# Fitting a minibinder to a ribonuclease P protein

An exposed strand edge, a neighbouring sheet face and a short helix make up the surface this minibinder covers. They belong to the protein component of ribonuclease P from unclassified Gammaproteobacteria. All structures and outcomes here are computational predictions, presumably reasonable but not measured.

Target sequence: MGKELTLSKNLRRKKLTKEMFGWSVFSVTSEVSVFFNTNNDNKNSILVSIPKKAVKEAHKRNLLRRKTKEVFRLNAKREKTIDYLVRFNKFAEGFEGSLEDFFKNV

Starting 70-residue binder: QPKIYIPQGGEDMQKVYQAGSSRIGAVIWLIKTFESFLEDAKEKGDKEFIELFEKKIKNYKKELIKLLAQ

In silico complex, binder last:
Amino acid sequence: MGKELTLSKNLRRKKLTKEMFGWSVFSVTSEVSVFFNTNNDNKNSILVSIPKKAVKEAHKRNLLRRKTKEVFRLNAKREKTIDYLVRFNKFAEGFEGSLEDFFKNV
Amino acid sequence: QPKIYIPQGGEDMQKVYQAGSSRIGAVIWLIKTFESFLEDAKEKGDKEFIELFEKKIKNYKKELIKLLAQ
């Protein structure tokens, strides 16, 4: 399996859409949320949203993306066909276990 | 892992899942999350998203007031 998954129709533009904010939402931690919705593209897909103003250092933003995508890659079930938008309100640590549990139970 | 569903009073609210938290805590958390998105939208000058997030925050603040009055 590659390190990146092919993006679904809803996520391939790598931009937020108004529709996403009507999706179901899960609180991973106080600073980390997942908006999610079933898609028709026969695959799981993920987009990570990190505010540059709250996380100014590029290496910290890249770290959050890498950690989040790795948890998604290892734990999202292949039979699910879900679009995920993971939002960080600020730099966060210790979210991986809760995010893993979310992917395993969604 | 316990989940909290916040029933919608109208079509512009969403299912919210929050482990180990009260309904009041979940609404506070959601307001905080939309406030974070609102700051992004304001920084970008994205009027459409500014309007969306302001409406969401207003509606959830009304819900919070109702919950606090119980």
């Amino acid at each position: 399996m590659g390190k990146e998954l092919t993006l679904s129709k809803n996520l391939r533009r790598k931009k937020l859409t108004k529709e996403m904010f009507g999706w179901s939402v899960f609180s991973v931690t106080s600073e980390v949320s997942v908006f999610f919705n079933t898609n028709n593209d026969n695959k799981n897909s993920i987009l990570v949203s990190i505010p540059k103003k709250a996380v100014k250092e590029a290496h910290k933003r890249n770290l959050l993306r890498r950690k989040t995508k790795e948890v998604f890659r290892l734990n999202a079930k292949r039979e699910k066909t879900i679009d995920y938008l993971v939002r960080f309100n600020k730099f966060a640590e210790g979210f991986e276990g809760s995010l893993e549990d979310f992917f395993k139970n969604v | 892992q316990p989940k909290i569903y916040i029933p919608q009073g109208g079509e512009d609210m969403q299912k919210v899942y929050q482990a180990g938290s009260s309904r009041i805590g979940a609404v506070i958390w959601l307001i905080k999350t939309f406030e974070s998105f609102l700051e992004d939208a304001k920084e970008k000058g994205d009027k459409e998203f500014i309007e969306l997030f302001e409406k969401k925050i207003k509606n959830y603040k009304k819900e919070l007031i109702k919950l606090l009055a119980q």

The binder's second strand pairs with the target's strand edge, and its two helices lie alongside. Each candidate makes a few swaps in the reference, the best binder so far.

## The helical face

Q: How do Asp40Glu and Glu48Arg fare? Binder Asp40, on the first helix, forms a salt bridge with target Arg87, while binder Glu48, on the second, grazes target Lys18.

A: The candidate ranks far worse. No reliable binding arrangement emerges. The longer glutamate may misalign the bridge, or the new arginine may repel target Lys18.

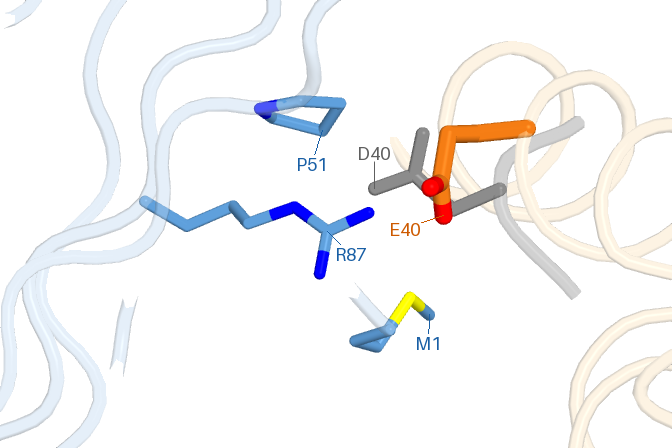
Asp40Glu near target Pro51 and Arg87, with the old side chain gray, the new one orange and target residues blue. These views use one predicted model apiece and draw its polar contacts as dashes; some don't hold up in repeat predictions, and the text doesn't count them.

Q: What about Lys3Met, Glu48Ser and Phe49Ile? Binder Lys3 and Glu48 brush target Asn105 and Lys18 respectively, while the second helix's Phe49 rests against target Leu16, Thr17, Lys18 and Phe21.

A: These swaps are expected to reduce affinity sharply. The binder's placement becomes uncertain, possibly because isoleucine cannot cover the patch as a broad ring does.

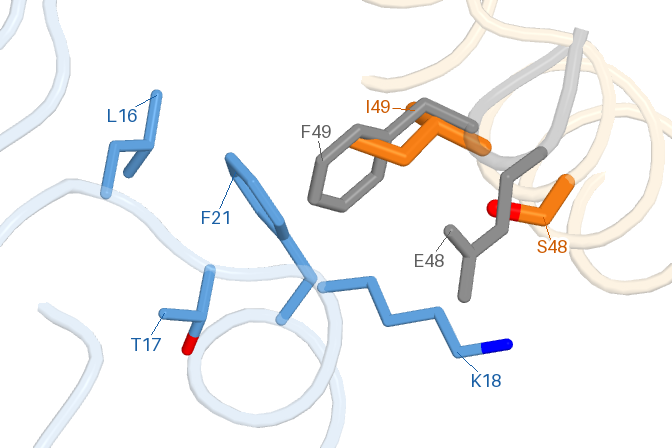
Phe49Ile and Glu48Ser beside target Leu16, Thr17, Lys18 and Phe21.

Q: What follows from Thr33Ser, Phe37Gln and Leu52Tyr? Binder Thr33 touches target Phe35; binder Phe37 meets target Leu16, Phe21, Phe35 and Arg87; binder Leu52 lies against target Lys18 and Phe21.

A: The combination badly underperforms in silico. Its contacts cannot be assigned, but putting polar glutamine between the target's aromatic rings is a plausible cost.

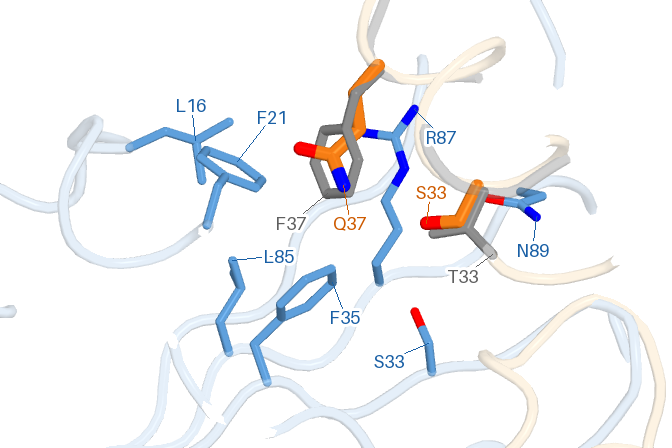
Phe37Gln and Thr33Ser overlaid on the reference, near target Leu16, Phe21, Phe35 and Arg87.

Q: What do Lys15Met, Thr33Leu and Lys44Asp bring? Binder Lys15 pairs its backbone with target Val25, binder Thr33 leans on target Phe35, and binder Lys44 has no regular partner.

A: This candidate ranks better and becomes the reference. Binder Met15 keeps the pairing and adds contact with target Ser24. Binder Leu33 still meets target Phe35, although binder Ser36 loses a hydrogen bond to target Asn89. Leucine may suit the nonpolar ring better than threonine, but no swap is isolated.

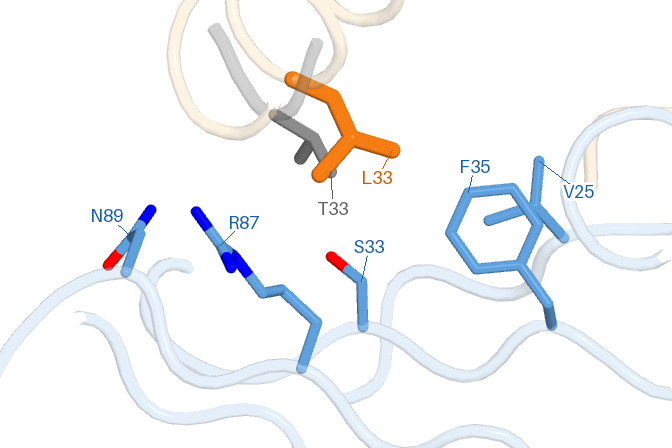
Thr33Leu near target Val25, Ser33 and Phe35.

## Where helices and strands meet

Q: How do Trp29Tyr and Lys56Arg compare? On the binder's first helix, Trp29 covers target Val25, Ser27 and Ser33. On its second, Lys56 touches target Phe21 and hydrogen-bonds to that residue's backbone.

A: The pair is predicted to stabilize the complex and is carried forward. Binder Tyr29 retains target Val25 and Ser27 and hydrogen-bonds to target Ser33. Binder Arg56 keeps only the backbone bond, and binder Val16 settles against target Val25. Perhaps the smaller ring fits this corner more easily.

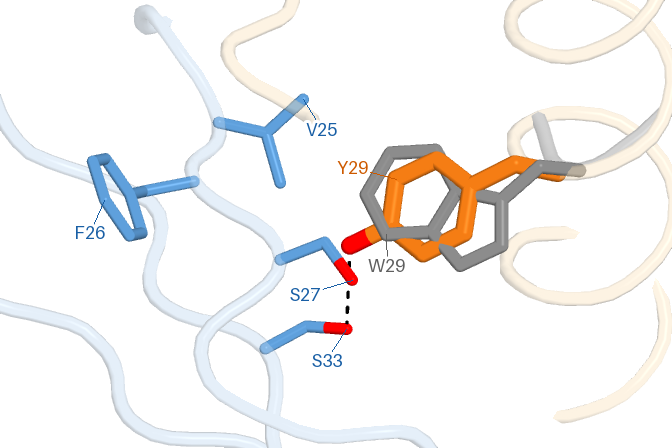
Trp29Tyr beside target Val25, Phe26, Ser27 and Ser33.

Q: What happens with Met15Ile, Phe37Ala and Glu39Leu? Binder Met15 contacts target Ser24 and Val25; binder Phe37 contacts target Phe21, Phe35 and Arg87; binder Glu39 forms a salt bridge with target Lys53.

A: A much weaker binder is expected. Its Ile15 retains only backbone pairing, its Ala37 scarcely reaches target Arg87, and its Leu39 loses the bridge. A few contacts appear elsewhere, but they probably cannot offset the missing ring and charge.

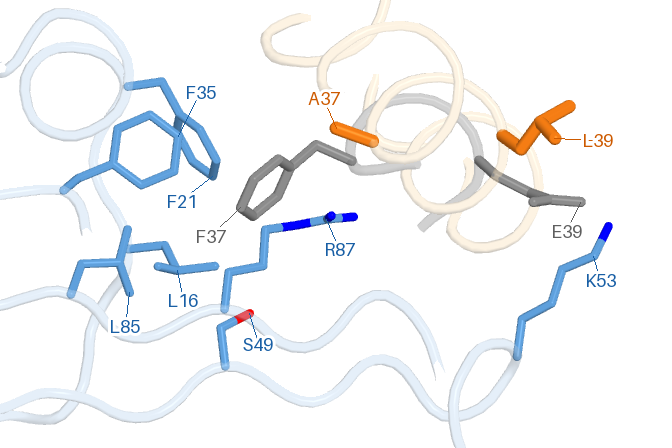
Phe37Ala and Glu39Leu near target Phe21, Phe35, Lys53 and Arg87.

Q: Where do Gln18Val and Arg23Lys lead? Binder Gln18, on the pairing strand, touches target Ser27, while binder Arg23 makes no lasting target contact.

A: The ranking is essentially unchanged, so the reference stays. Binder Val18 still meets target Ser27, suggesting that the amide is dispensable. A new salt bridge from binder Glu43 to target Lys53 brings no evident net gain.

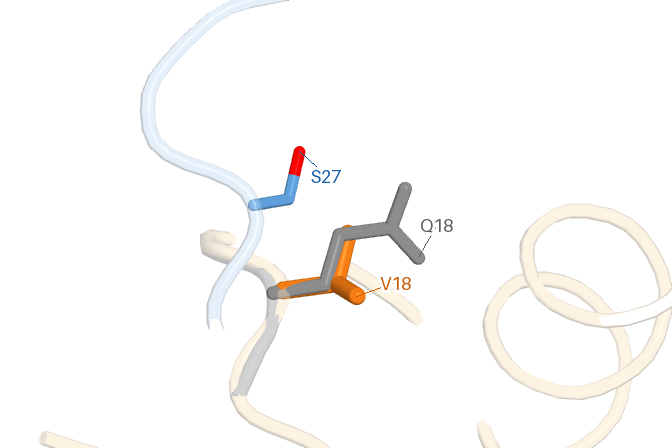
Gln18Val beside target Ser27.

Q: What of Val16Thr, Leu33Tyr and Phe37Leu? Binder Val16 rests on target Val25, binder Leu33 on target Ser33 and Phe35, and binder Phe37 on target Phe21, Phe35 and Arg87.

A: They are predicted to destabilize the complex severely. No dependable arrangement remains. Adding hydroxyls while reshaping neighbouring side chains may spoil a closely fitted, largely nonpolar layer.

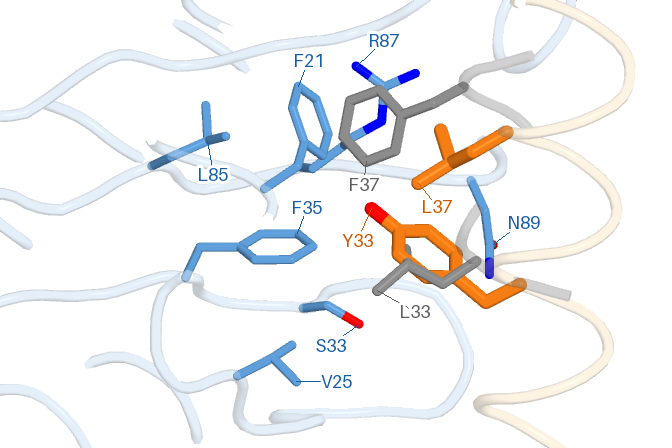
Leu33Tyr and Phe37Leu near target Phe21, Ser33, Phe35 and Arg87.

Q: How does the binder respond to Glu39Phe and Leu52Pro? Its Glu39 bridges to target Lys53, and its Leu52 contacts target Lys18 and Phe21.

A: It ranks far below the reference. Its position on the target is unresolved. Proline lacks the backbone NH that helices use for hydrogen bonding and may distort the second helix, while phenylalanine cannot maintain a salt bridge.

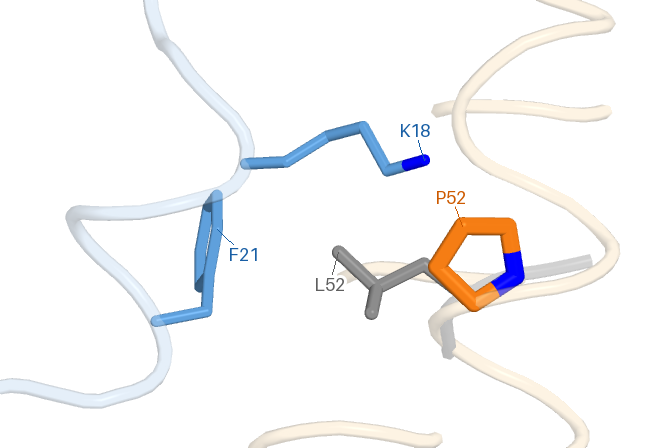
Leu52Pro overlaid on the reference, beside target Lys18 and Phe21.

Q: What if the first helix takes Leu33Tyr, Glu39Pro and Asp40Phe? Binder Leu33 touches target Ser33 and Phe35, binder Glu39 pairs with target Lys53, and binder Asp40 meets target Pro51 and bridges to target Arg87.

A: Affinity is expected to fall steeply. The model finds no convincing fit. A kinked helix, crowding by tyrosine and removal of the acidic groups could each contribute.

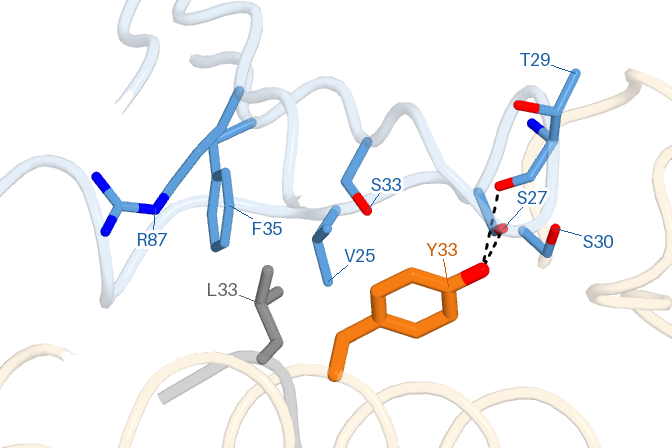
Leu33Tyr near target Val25, Ser33 and Phe35.

## The strand edge and the target's short helix

Q: What comes of Tyr17Val and Phe49Ala? Binder Tyr17 pairs its backbone with target Val25 and Ser27 and lies against target Phe26 and Phe36. Binder Phe49 covers target Leu16, Thr17, Lys18 and Phe21.

A: This candidate underperforms by a wide margin in silico. It cannot be placed reliably, plausibly because two separate patches lose their aromatic cover at once.

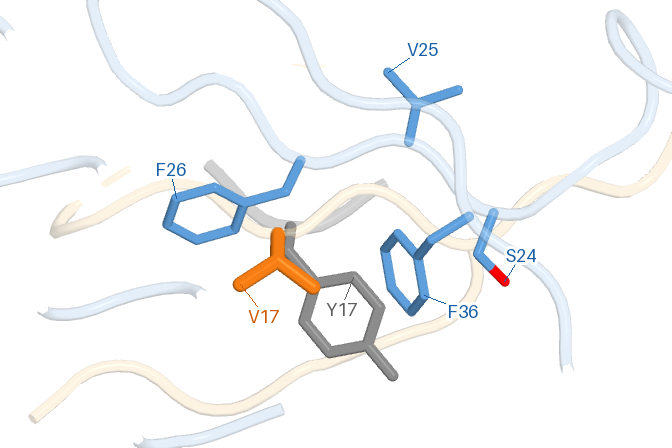
Tyr17Val beside target Ser24, Val25, Phe26 and Phe36.

Q: How do Met15Lys, Tyr29Phe and Arg56Lys play out? Binder Met15 contacts target Ser24 and Val25. Binder Tyr29 touches target Val25 and Ser27 and hydrogen-bonds to target Ser33, while binder Arg56 bonds to the backbone of target Phe21.

A: Predicted affinity is about level, and the reference stands. Both lysines preserve their predecessors' contacts. Binder Phe29 keeps the packing without the hydrogen bond, suggesting that the ring matters more than its hydroxyl.

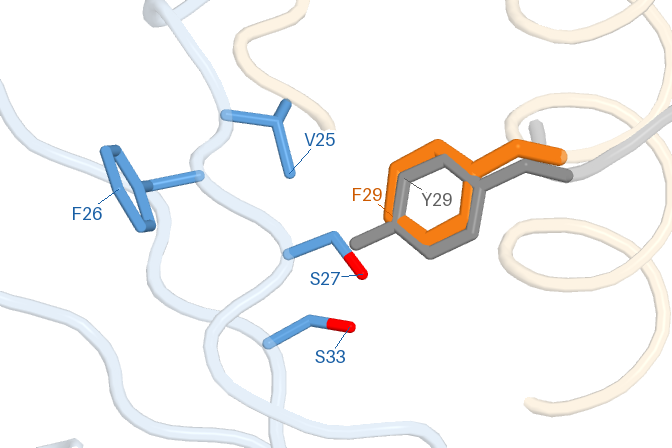
Tyr29Phe near target Val25, Ser27 and Ser33.

Q: What is the effect of Tyr17Phe, Phe49Ile and Phe53Met? Binder Tyr17 pairs along the strand edge and meets target Phe26 and Phe36. Binder Phe49 spans target Leu16 to Lys18 and, like binder Phe53, touches target Phe21.

A: The result is expected to be a far weaker binder. It shifts, with its Phe17 disengaged and its Gln14 and Val16 now pairing with target Val25. Binder Ile49 and Met53 still reach target Phe21, but the former loses target Leu16. The strand appears to slip out of register, though the swap responsible is unclear.

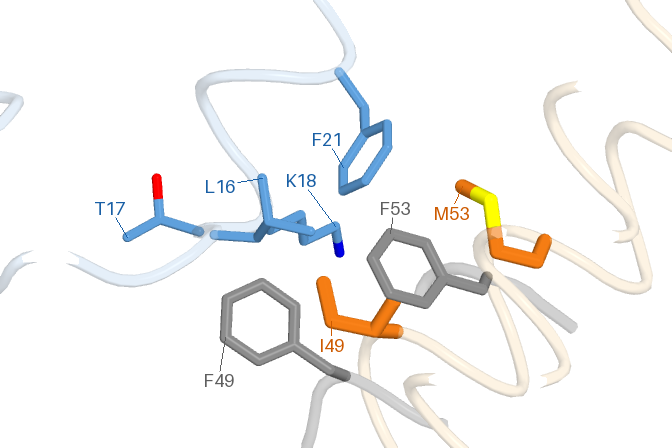
Phe49Ile and Phe53Met beside target Leu16, Thr17, Lys18 and Phe21.

## Around the paired strands and across the sheet

Q: What results from Pro2His, Gln18Val and Val27Ala? Binder Gln18 touches target Ser27, whereas the binder's Pro2 (first strand) and Val27 (first helix) have no consistent target partners.

A: The candidate outperforms the reference in silico and replaces it. Binder His2 and Ala27 remain unengaged, and binder Val18 only skims target Ser27. Hydrogen bonds appear from binder Gln1 to the backbone of target Ser27, and from binder Ser36 to target Asn89. The swapped residues' own contacts do not explain the gain, which may be indirect.

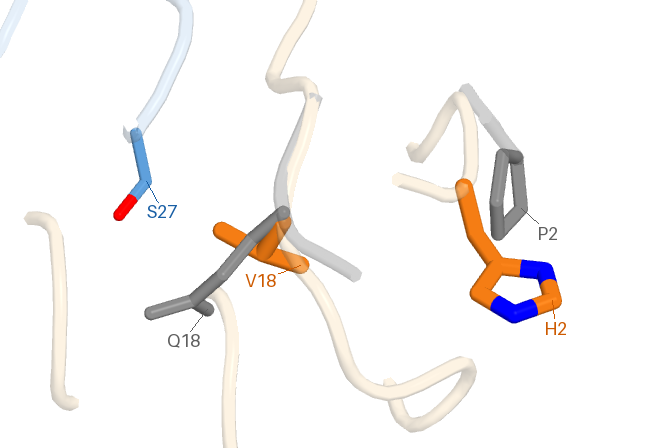
Gln18Val and Pro2His with target Ser27.

Q: Where do Val16Ala, Ser36Asp and Glu48Asn land? Binder Val16 rests on target Val25, binder Ser36 hydrogen-bonds to target Arg87 and Asn89, and binder Glu48 grazes target Lys18.

A: The complex is predicted to be much less stable. All three new residues make only glancing contact. Lost packing and hydrogen bonds are likely causes, and aspartate forms no salt bridge despite the nearby arginine.

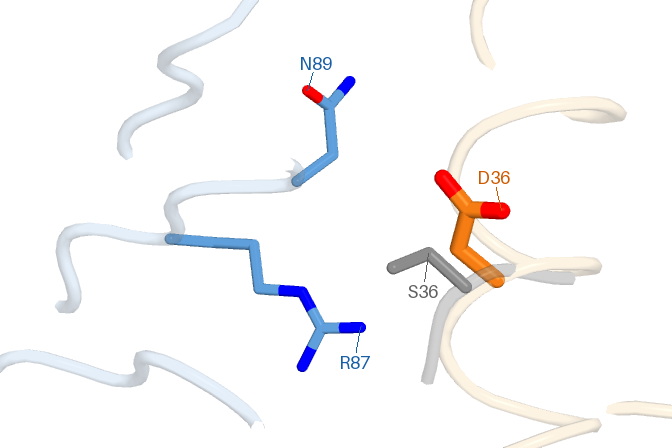
Ser36Asp beside target Arg87 and Asn89.

Q: How do Val16Gln, Leu30Ile and Leu52Gln perform? Binder Val16 sits against target Val25, which binder Leu30 just brushes, and binder Leu52 contacts target Lys18 and Phe21.

A: They rank far worse. The binder shifts: its Gln16 leaves the target, its Gln52 keeps only target Lys18, and its Ile30 remains marginal. Polar amides probably make poor partners for target Val25 and Phe21.

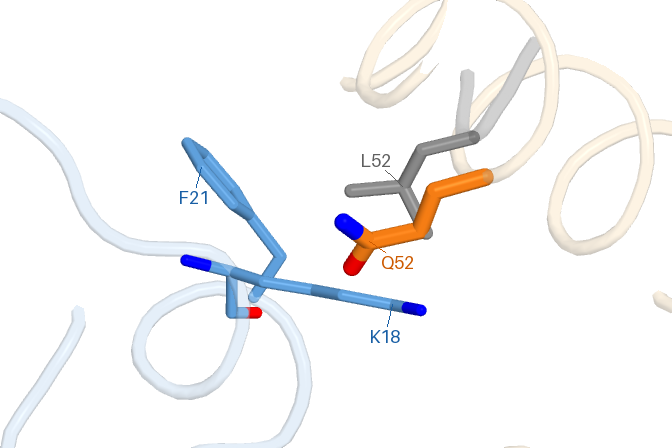
Leu52Gln near target Lys18 and Phe21.

## The whole interface

The best design overall carries Pro2His, Lys15Met, Gln18Val, Val27Ala, Trp29Tyr, Thr33Leu, Lys44Asp and Lys56Arg. It ranks far better than the start and has a confidently predicted interface.

Final sequence: QHKIYIPQGGEDMQMVYVAGSSRIGAAIYLIKLFESFLEDAKEDGDKEFIELFEKRIKNYKKELIKLLAQ

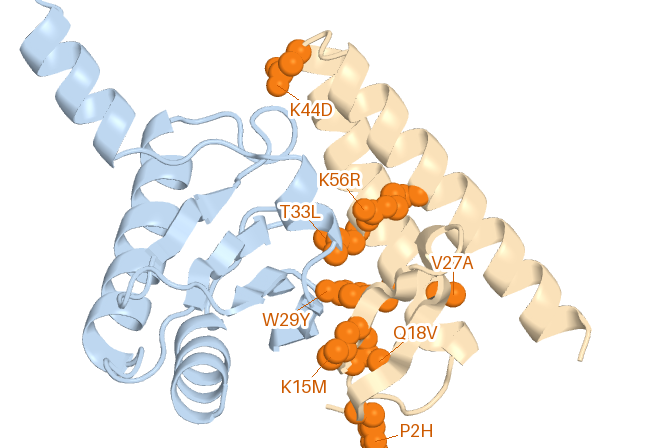
The final complex, with the target pale blue, the binder pale orange and side chains that differ from the start as orange spheres.

The predictions favor a binder strand paired with target Val25 and Ser27, carrying nonpolar Val16 and aromatic Tyr17. They also favor hydrophobic cover over target Phe21 and Phe35, supplied by binder Leu33, Phe34, Phe37, Phe49, Leu52 and Phe53. Beside that patch, short polar side chains fit: binder Ser36 bonds to target Arg87 and Asn89, and binder Asp40 bridges to the same arginine.

Binder position 29 appears to accept tyrosine or phenylalanine, 15 methionine or lysine, 18 glutamine or valine, and 56 lysine or arginine. Because the swaps come in groups, individual blame is uncertain. Still, the predictions argue against shrinking binder Phe37 or Phe49, making the hydrophobic contacts polar, disturbing the partners of target Arg87, or putting proline in either helix.